Q: The target is nitrogen regulatory protein P-II from the TACK group: MKKIEAIIQSGAKDAVVAAIKKIGVGGITVHQVQGQGSQDPPLVGQYFSRDMIICVVDDPKVDEILDAIANVACTGTKGDGKVFVTPVDDALDICTKKRGTTSI

The starting minibinder is: GRELRAILEDEERRFRARALKVIRYMVENDFPVSLIRNWARGFMERYANDFAEKLRENGFGDYRRRREEFYRFAERYIEELYRRYLQ

In silico complex, binder last:
Amino acid sequence: MKKIEAIIQSGAKDAVVAAIKKIGVGGITVHQVQGQGSQDPPLVGQYFSRDMIICVVDDPKVDEILDAIANVACTGTKGDGKVFVTPVDDALDICTKKRGTTSI
Amino acid sequence: GRELRAILEDEERRFRARALKVIRYMVENDFPVSLIRNWARGFMERYANDFAEKLRENGFGDYRRRREEFYRFAERYIEELYRRYLQ
Repeated sequence: MKKIEAIIQSGAKDAVVAAIKKIGVGGITVHQVQGQGSQDPPLVGQYFSRDMIICVVDDPKVDEILDAIANVACTGTKGDGKVFVTPVDDALDICTKKRGTTSI
Repeated sequence: GRELRAILEDEERRFRARALKVIRYMVENDFPVSLIRNWARGFMERYANDFAEKLRENGFGDYRRRREEFYRFAERYIEELYRRYLQ
């Protein structure tokens, strides 16, 4: 299992969520963040609006999801964002108590 | 060095290529039209802002006026893509 964490420009959020849903995942978490990228010069009195998108997926889906995110989130401008992929050792569906890949 | 016209022509080429690629992808994958339009508006705004910042960082004047001129170009091209792919 892998956790996918995408930090993207807020204008791309709905397109990214839609692209990921077309592939099929158990769940998607989205929340707003504010910050400045390490490669961007700070703007006085302004923070860039960003969204964090989180989903946990089976290993075979990872490349397809990364491609889908890139297809709609890349503008070719500064601050397009990054996607991090980290291993997930286990998961629990709280009510059914299913573990691992059957819980996501 | 750099000429402003060369920078503008390069940025217009890059904008067209990226807009075409993403809009075609969304149309071919049956994304809702409202989502495509919302994406395009955000893309135009961000690209025009990035263009203006590039001009400012390189010492070119009138970057605010040139941002608005670039945005109007971007709108015309996006409308062309809508006519071509959303009808």

A: All structures and binding outcomes here are computational estimates, and none has been measured.

Q: The first step makes Phe31Tyr and Asp50Ser in the binder. Phe31, in a loop, rests on target Ala15, Ala18, Ala19 and Lys22, while Asp50, in helix 2, meets target Thr77. Does the pair weaken the binder's hold?

A: Yes, the predicted hold is reduced. The model cannot place this variant reliably, so its contacts are unknown. An added hydroxyl may suit the alanine-rich patch poorly, but either mutation could be responsible. Neither is kept.

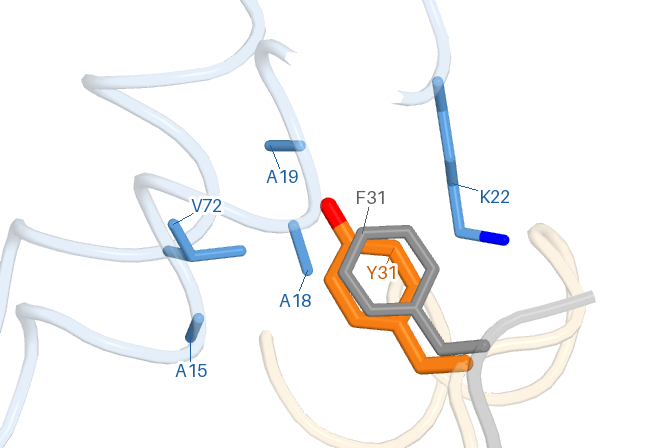
Phe31Tyr beside target Ala15, Ala18, Ala19 and Lys22, with the old side chain gray, the new one orange and target residues blue. In every panel, a dashed line is a polar contact in that particular model; the discussion ignores those that don't recur across predictions.

Q: Binder Leu35, in helix 2, lies against target Asp14 and Ala15. If I introduce Leu35Val, does binding go down?

A: No, predicted binding goes up. Valine keeps those contacts, and binder Met26 now reaches target Val72. The shorter side chain may let the binder settle closer. This variant becomes the parent sequence, on which further mutations are made.

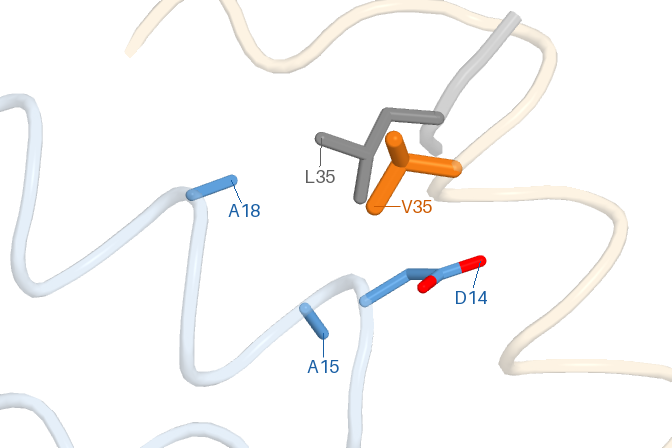
Leu35Val beside target Asp14, Ala15 and Ala18.

Q: Binder Tyr25, in helix 1, covers target Asn71 and Val72, while Ala52, in helix 2, has no consistent partner. Any binding penalty from Tyr25Gln with Ala52Met?

A: Yes, a large predicted penalty. Gln25 only grazes Asn71, and Met26 leaves Val72, although Met52 reaches target Leu43 and binder Tyr47 meets target Thr75. Losing the aromatic ring is a plausible cause, but the two effects cannot be separated.

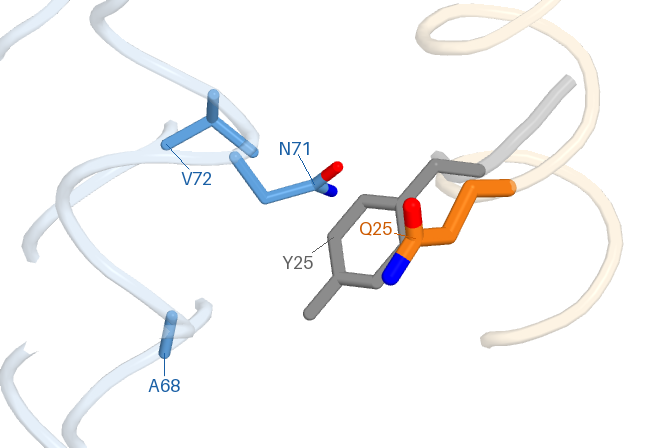
Tyr25Gln beside target Ala68, Asn71 and Val72.

Q: The binder's Tyr47, in helix 2, leans on target Thr77. Does Tyr47Ala loosen the hold?

A: Yes, the modelled hold is looser. Alanine scarcely reaches Thr77, and a new hydrogen bond from binder Arg18 to the backbone of target Cys74 does not compensate. The ring probably supplies packing that a methyl group cannot.

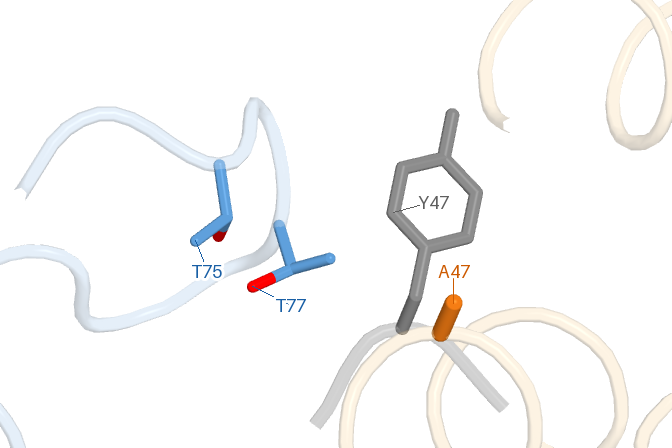
Binder Tyr47Ala beside target Thr75 and Thr77.

Q: Binder Asn29, in helix 1, has a backbone hydrogen bond with target Lys22, and Asn38, in helix 2, brushes target Gly11 and Asp14. If I introduce Asn29Arg and Asn38Ser, does binding drop?

A: No, it is predicted to rise. Arg29 keeps the backbone bond and Ser38 brushes the same residues, so the contacts do not explain the gain or show which mutation supplies it. Both join Val35 in the parent sequence.

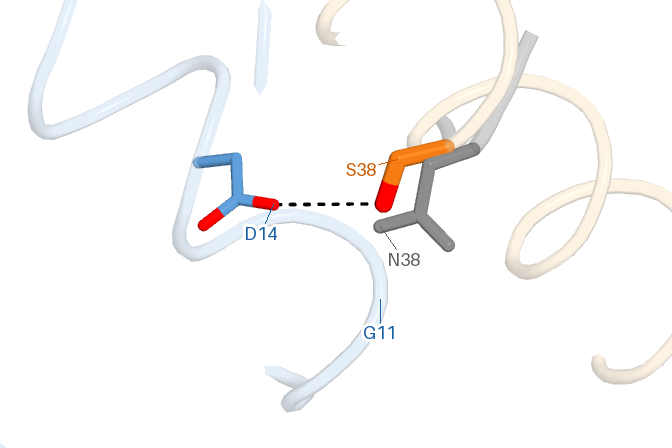
Asn38Ser beside target Gly11 and Asp14.

Q: Binder Tyr47 touches target Thr77. Nearby in helix 2, Asn49 lies against the target's own Tyr47 and shares a backbone hydrogen bond with it. Any penalty from Tyr47Trp and Asn49Asp in the binder?

A: Yes, a computed penalty. Trp47 still meets Thr77, and binder Phe31 gains target Val72, but Asp49 loses steady contact. The cost could come from the bulkier ring, the lost contact at position 49, or both.

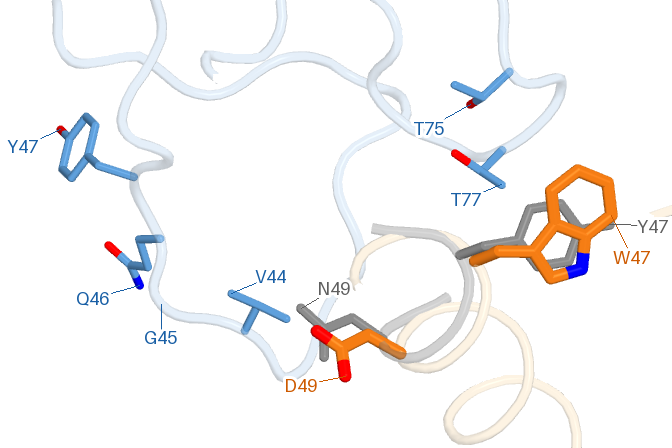
Binder Asn49Asp and Tyr47Trp beside target Gln46, Tyr47, Thr75 and Thr77.

Q: Binder Arg56, in helix 2, makes no lasting contact with the target. Does Arg56His reduce the hold?

A: No, the predicted hold is about the same. Histidine settles against target Leu43, a contact that apparently adds little. The parent sequence keeps Arg56.

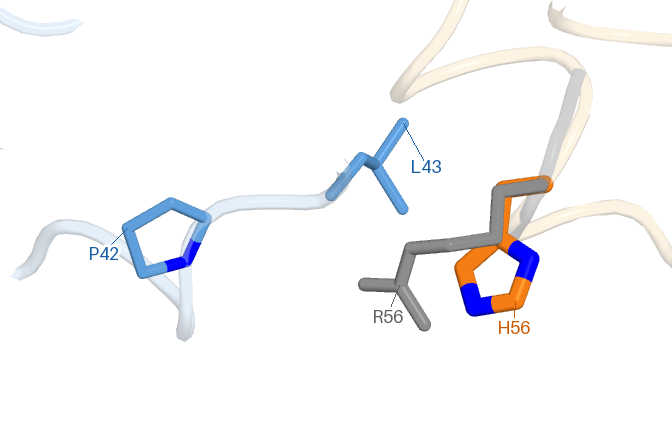
Arg56His beside target Pro42 and Leu43.

Q: Binder Asp50 sits against target Thr77. So if I introduce Asp50Arg, does binding go down?

A: Yes, it drops in the prediction. Arginine still touches Thr77, so lost contact is not the explanation. One possibility is that a positive charge is less welcome near target Lys78 than a negative one.

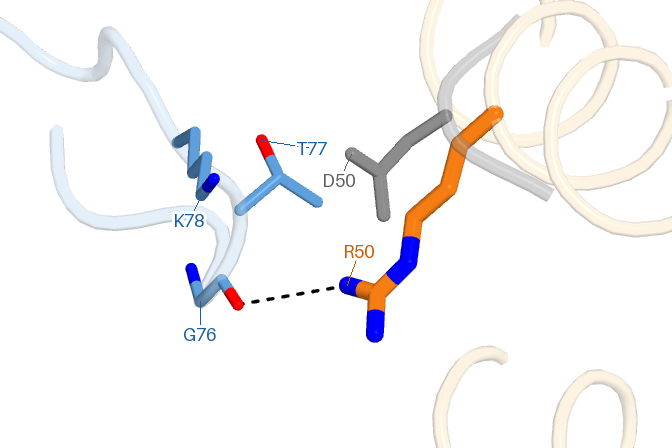
Asp50Arg beside target Gly76, Thr77 and Lys78.

Q: Binder Val35 contacts target Asp14 and Ala15, while Glu53, also in helix 2, has no regular partner. Any penalty from Val35Leu with Glu53Leu?

A: Yes, a large one is predicted, and no dependable arrangement of the complex emerges. Restoring leucine undoes an earlier gain, which probably contributes, but replacing the charged Glu53 with a hydrophobic residue may also matter.

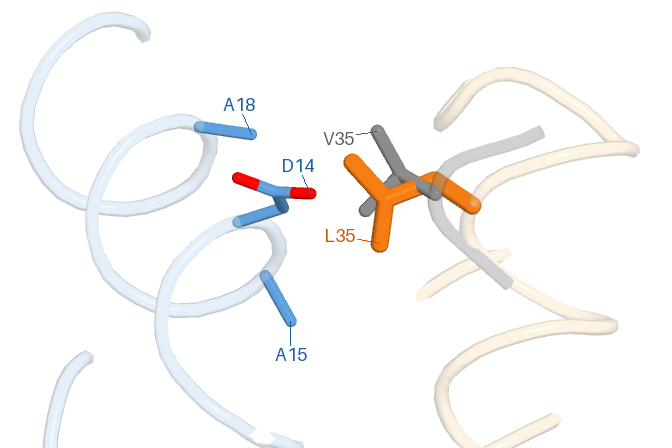
Val35Leu beside target Asp14, Ala15 and Ala18.

Q: Binder Tyr25 spans target Asn71 and Val72. Does Tyr25Leu weaken the hold?

A: Yes, the computed hold is weaker. Leucine keeps Asn71 but misses Val72. Hydrophobic character alone seems insufficient here, and the ring's breadth probably lets it cover this stretch of target helix.

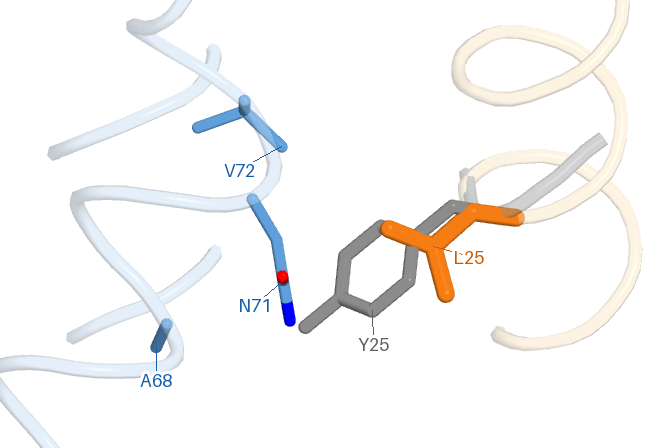
Tyr25Leu beside target Ala68, Asn71 and Val72.

Q: Binder Asp30, in the loop, just reaches target Lys22, and binder Tyr47 rests on target Thr77. If I introduce Asp30Glu and Tyr47Ser, does binding fall?

A: Yes, it is expected to fall. Glu30 stays at the fringe of Lys22, while Ser47 has no stable contact. The resemblance to Tyr47Ala points toward the missing ring, though a cost from Glu30 cannot be excluded.

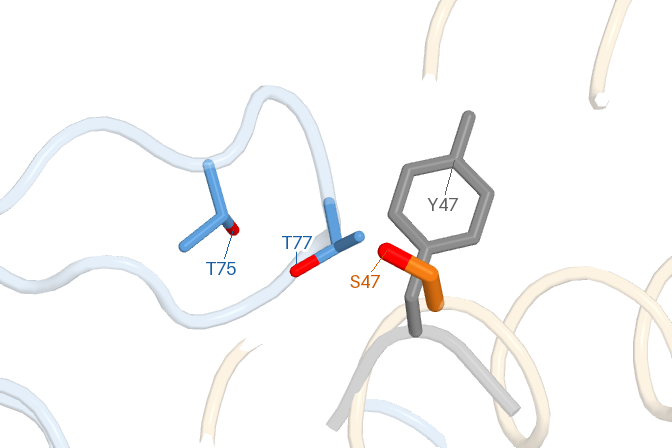
Binder Tyr47Ser beside target Thr75 and Thr77.

Q: Binder Arg46, in helix 2, presses on target Gln9 and hydrogen-bonds to Gln9, Thr77 and the backbone of Lys78. It also lies near target Arg50. Any penalty from Arg46Ala?

A: None; it is a predicted bonus. Alanine only skims target Gln9, Thr75 and Thr77. However, binder Tyr25 now hydrogen-bonds to target Asn71, and binder Tyr47 lies against Thr75 and bonds to its backbone. Removing bulk and charge repulsion may let the neighbors seat better, outweighing arginine's hydrogen bonds. Ala46 enters the parent sequence.

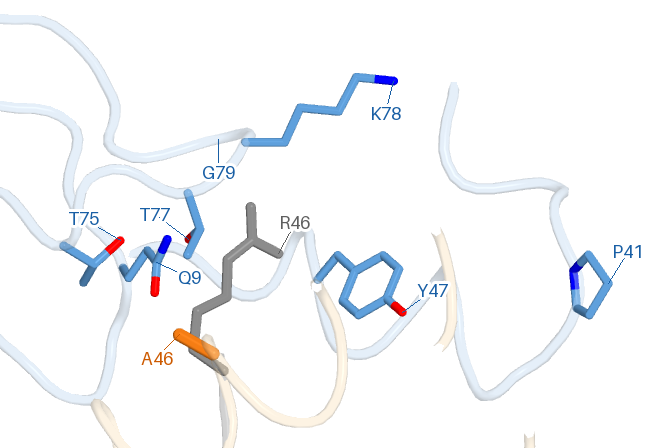
Arg46Ala beside target Gln9, Thr75, Thr77 and Lys78.

Q: Binder Val22, in helix 1, lightly touches target Asn71 and Val72. Does Val22Asn reduce the hold?

A: Yes, the modelled hold is reduced. Asn22 bonds to the backbone of target Cys74, but the parent sequence's hydrogen bonds from Tyr25, Ser38 and Tyr47 to target Asn71, Asp14 and Thr75, respectively, disappear. The new bond may come at the price of shifting the binder.

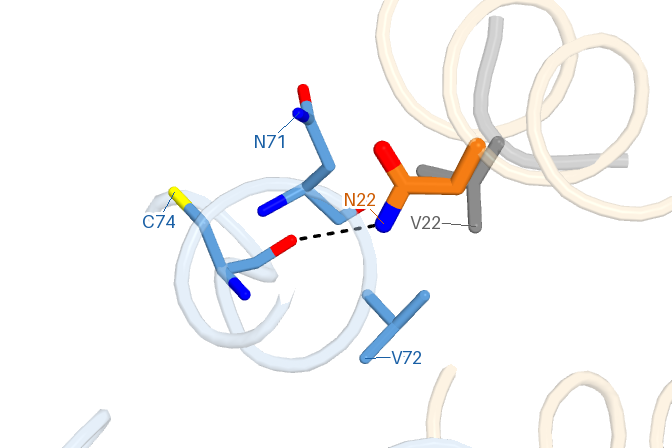
Val22Asn beside target Asn71, Val72 and Cys74.

Q: With binder Val22 still brushing target Asn71 and Val72, and binder Asn49 against target Tyr47, does binding go down if I introduce Val22Thr and Asn49Asp?

A: No, predicted binding holds roughly steady. Threonine, shaped much like valine, makes the same light contacts. Asp49 loses its partner and Tyr25 its bond to Asn71, while binder Asp30 gains a backbone hydrogen bond with target Lys22. This hints that tryptophan is the costlier half of the earlier pairing with Asn49Asp, although the backgrounds differ. Neither mutation is kept.

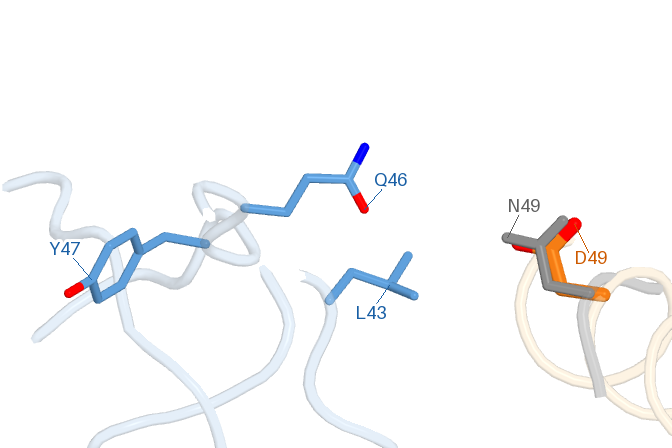
Asn49Asp beside target Leu43, Gln46 and Tyr47.

Q: Binder Asp50 meets target Thr77, while Arg67, in helix 3, has no steady contact. Any penalty from Asp50Val with Arg67Met?

A: Yes, a large computed penalty. Val50 still meets Thr77 and Met67 finds no partner, but the hydrogen bonds from binder Tyr25, Ser38 and Tyr47 are lost. Valine removes a negative charge near target Lys78 and suits helices poorly, while Met67 might affect the binder's own fold. Either could contribute.

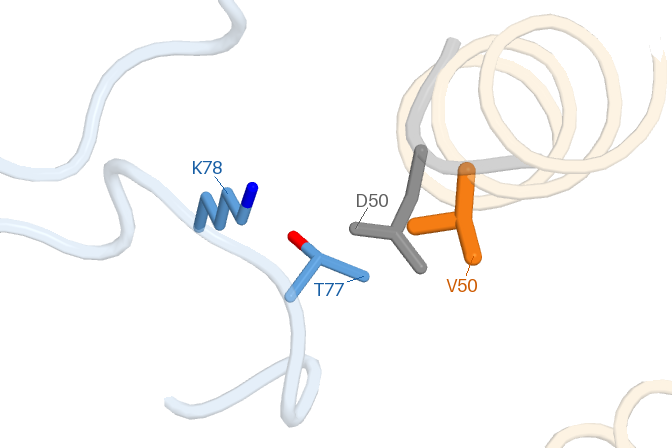
Asp50Val beside target Thr77 and Lys78.

Q: Binder Ala46 only skims target Gln9, Thr75 and Thr77. Does Ala46Gly loosen the hold?

A: Yes, the predicted hold is far looser. Glycine makes no lasting contact, and the same hydrogen bonds from Tyr25, Ser38 and Tyr47 vanish. Its flexibility probably unsettles helix 2, and alanine's methyl group may also fill useful space.

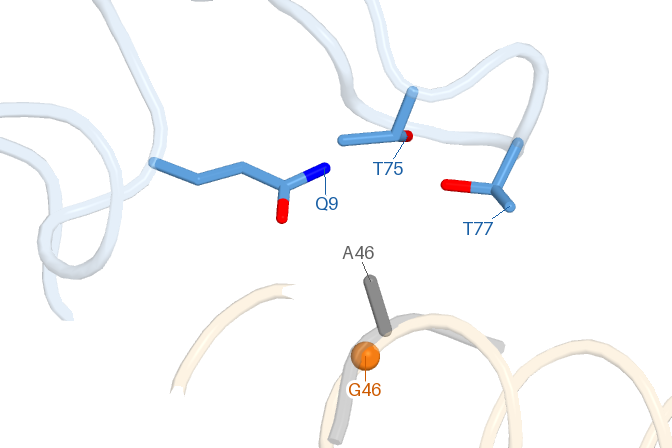
Ala46Gly beside target Gln9, Thr75 and Thr77.

Q: Back at binder Val22, on the edge of target Asn71 and Val72, does binding go down if I introduce Val22Tyr?

A: Yes, it drops sharply in the prediction. Tyrosine presses on target Asn71 and Cys74 and bonds to the Cys74 backbone, while binder Ala46 closes on target Thr75. These added contacts do not explain the drop, though the ring may be too large to fit without strain.

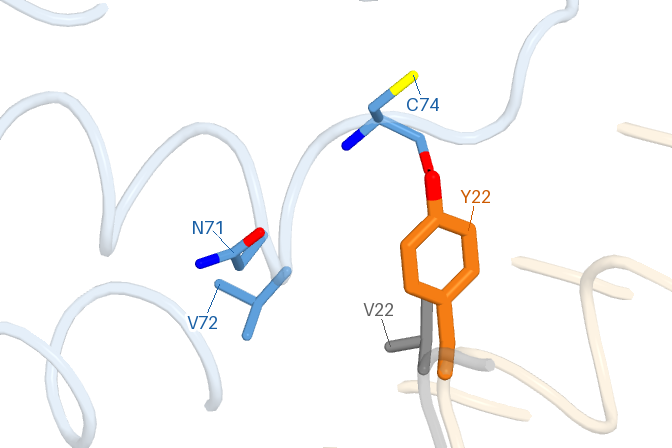
Val22Tyr beside target Asn71, Val72 and Cys74.

Q: Which sequence ranks best overall?

A: The parent sequence carrying Asn29Arg, Leu35Val, Asn38Ser and Arg46Ala has a confidently modelled interface and is predicted to bind far better than the start: GRELRAILEDEERRFRARALKVIRYMVERDFPVSVIRSWARGFMEAYANDFAEKLRENGFGDYRRRREEFYRFAERYIEELYRRYLQ

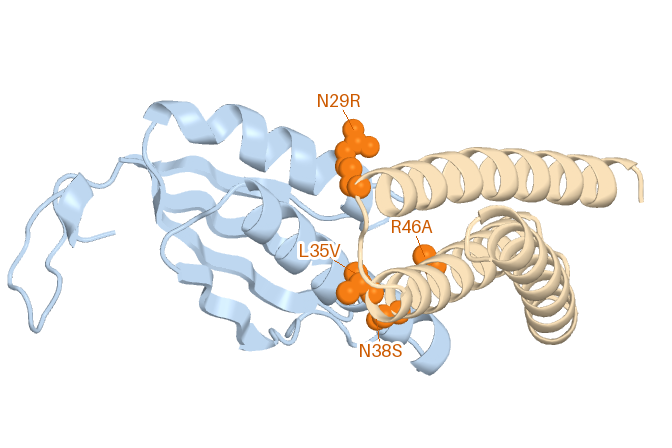
The whole final complex, with the target pale blue, the binder pale orange and side chains that differ from the start as orange spheres.

Q: What does this target want from a binder?

A: The predictions favor hydrophobic cover for the target's helices. Binder Phe31 lies over target Ala15, Ala18, Ala19 and Lys22, with a compact Val35 against Asp14 and Ala15. Binder Tyr25 spans target Asn71 and Val72, supported by Met26 and by Trp39, which bonds to the Val72 backbone. Binder Arg29 and Ser38 are favored as a pair, with serine bonding to target Asp14 in the final model.

Along the target loop from Cys74 to Lys78, the predictions favor tyrosine at binder position 47, aspartate at 50 and a small, helix-forming alanine at 46. Binder Phe43 adds packing on Thr75, while Arg14 and Arg18 bond to the loop's backbone. Binder position 22 appears to suit a small branched residue such as valine or threonine.

They disfavor removing the rings at 25 and 47, leucine at 35, arginine at 46 or 50, glycine at 46, and asparagine or tyrosine at 22. Extra contacts at one position do not assure better predicted binding, so each side chain is best judged by how the whole interface fits around it.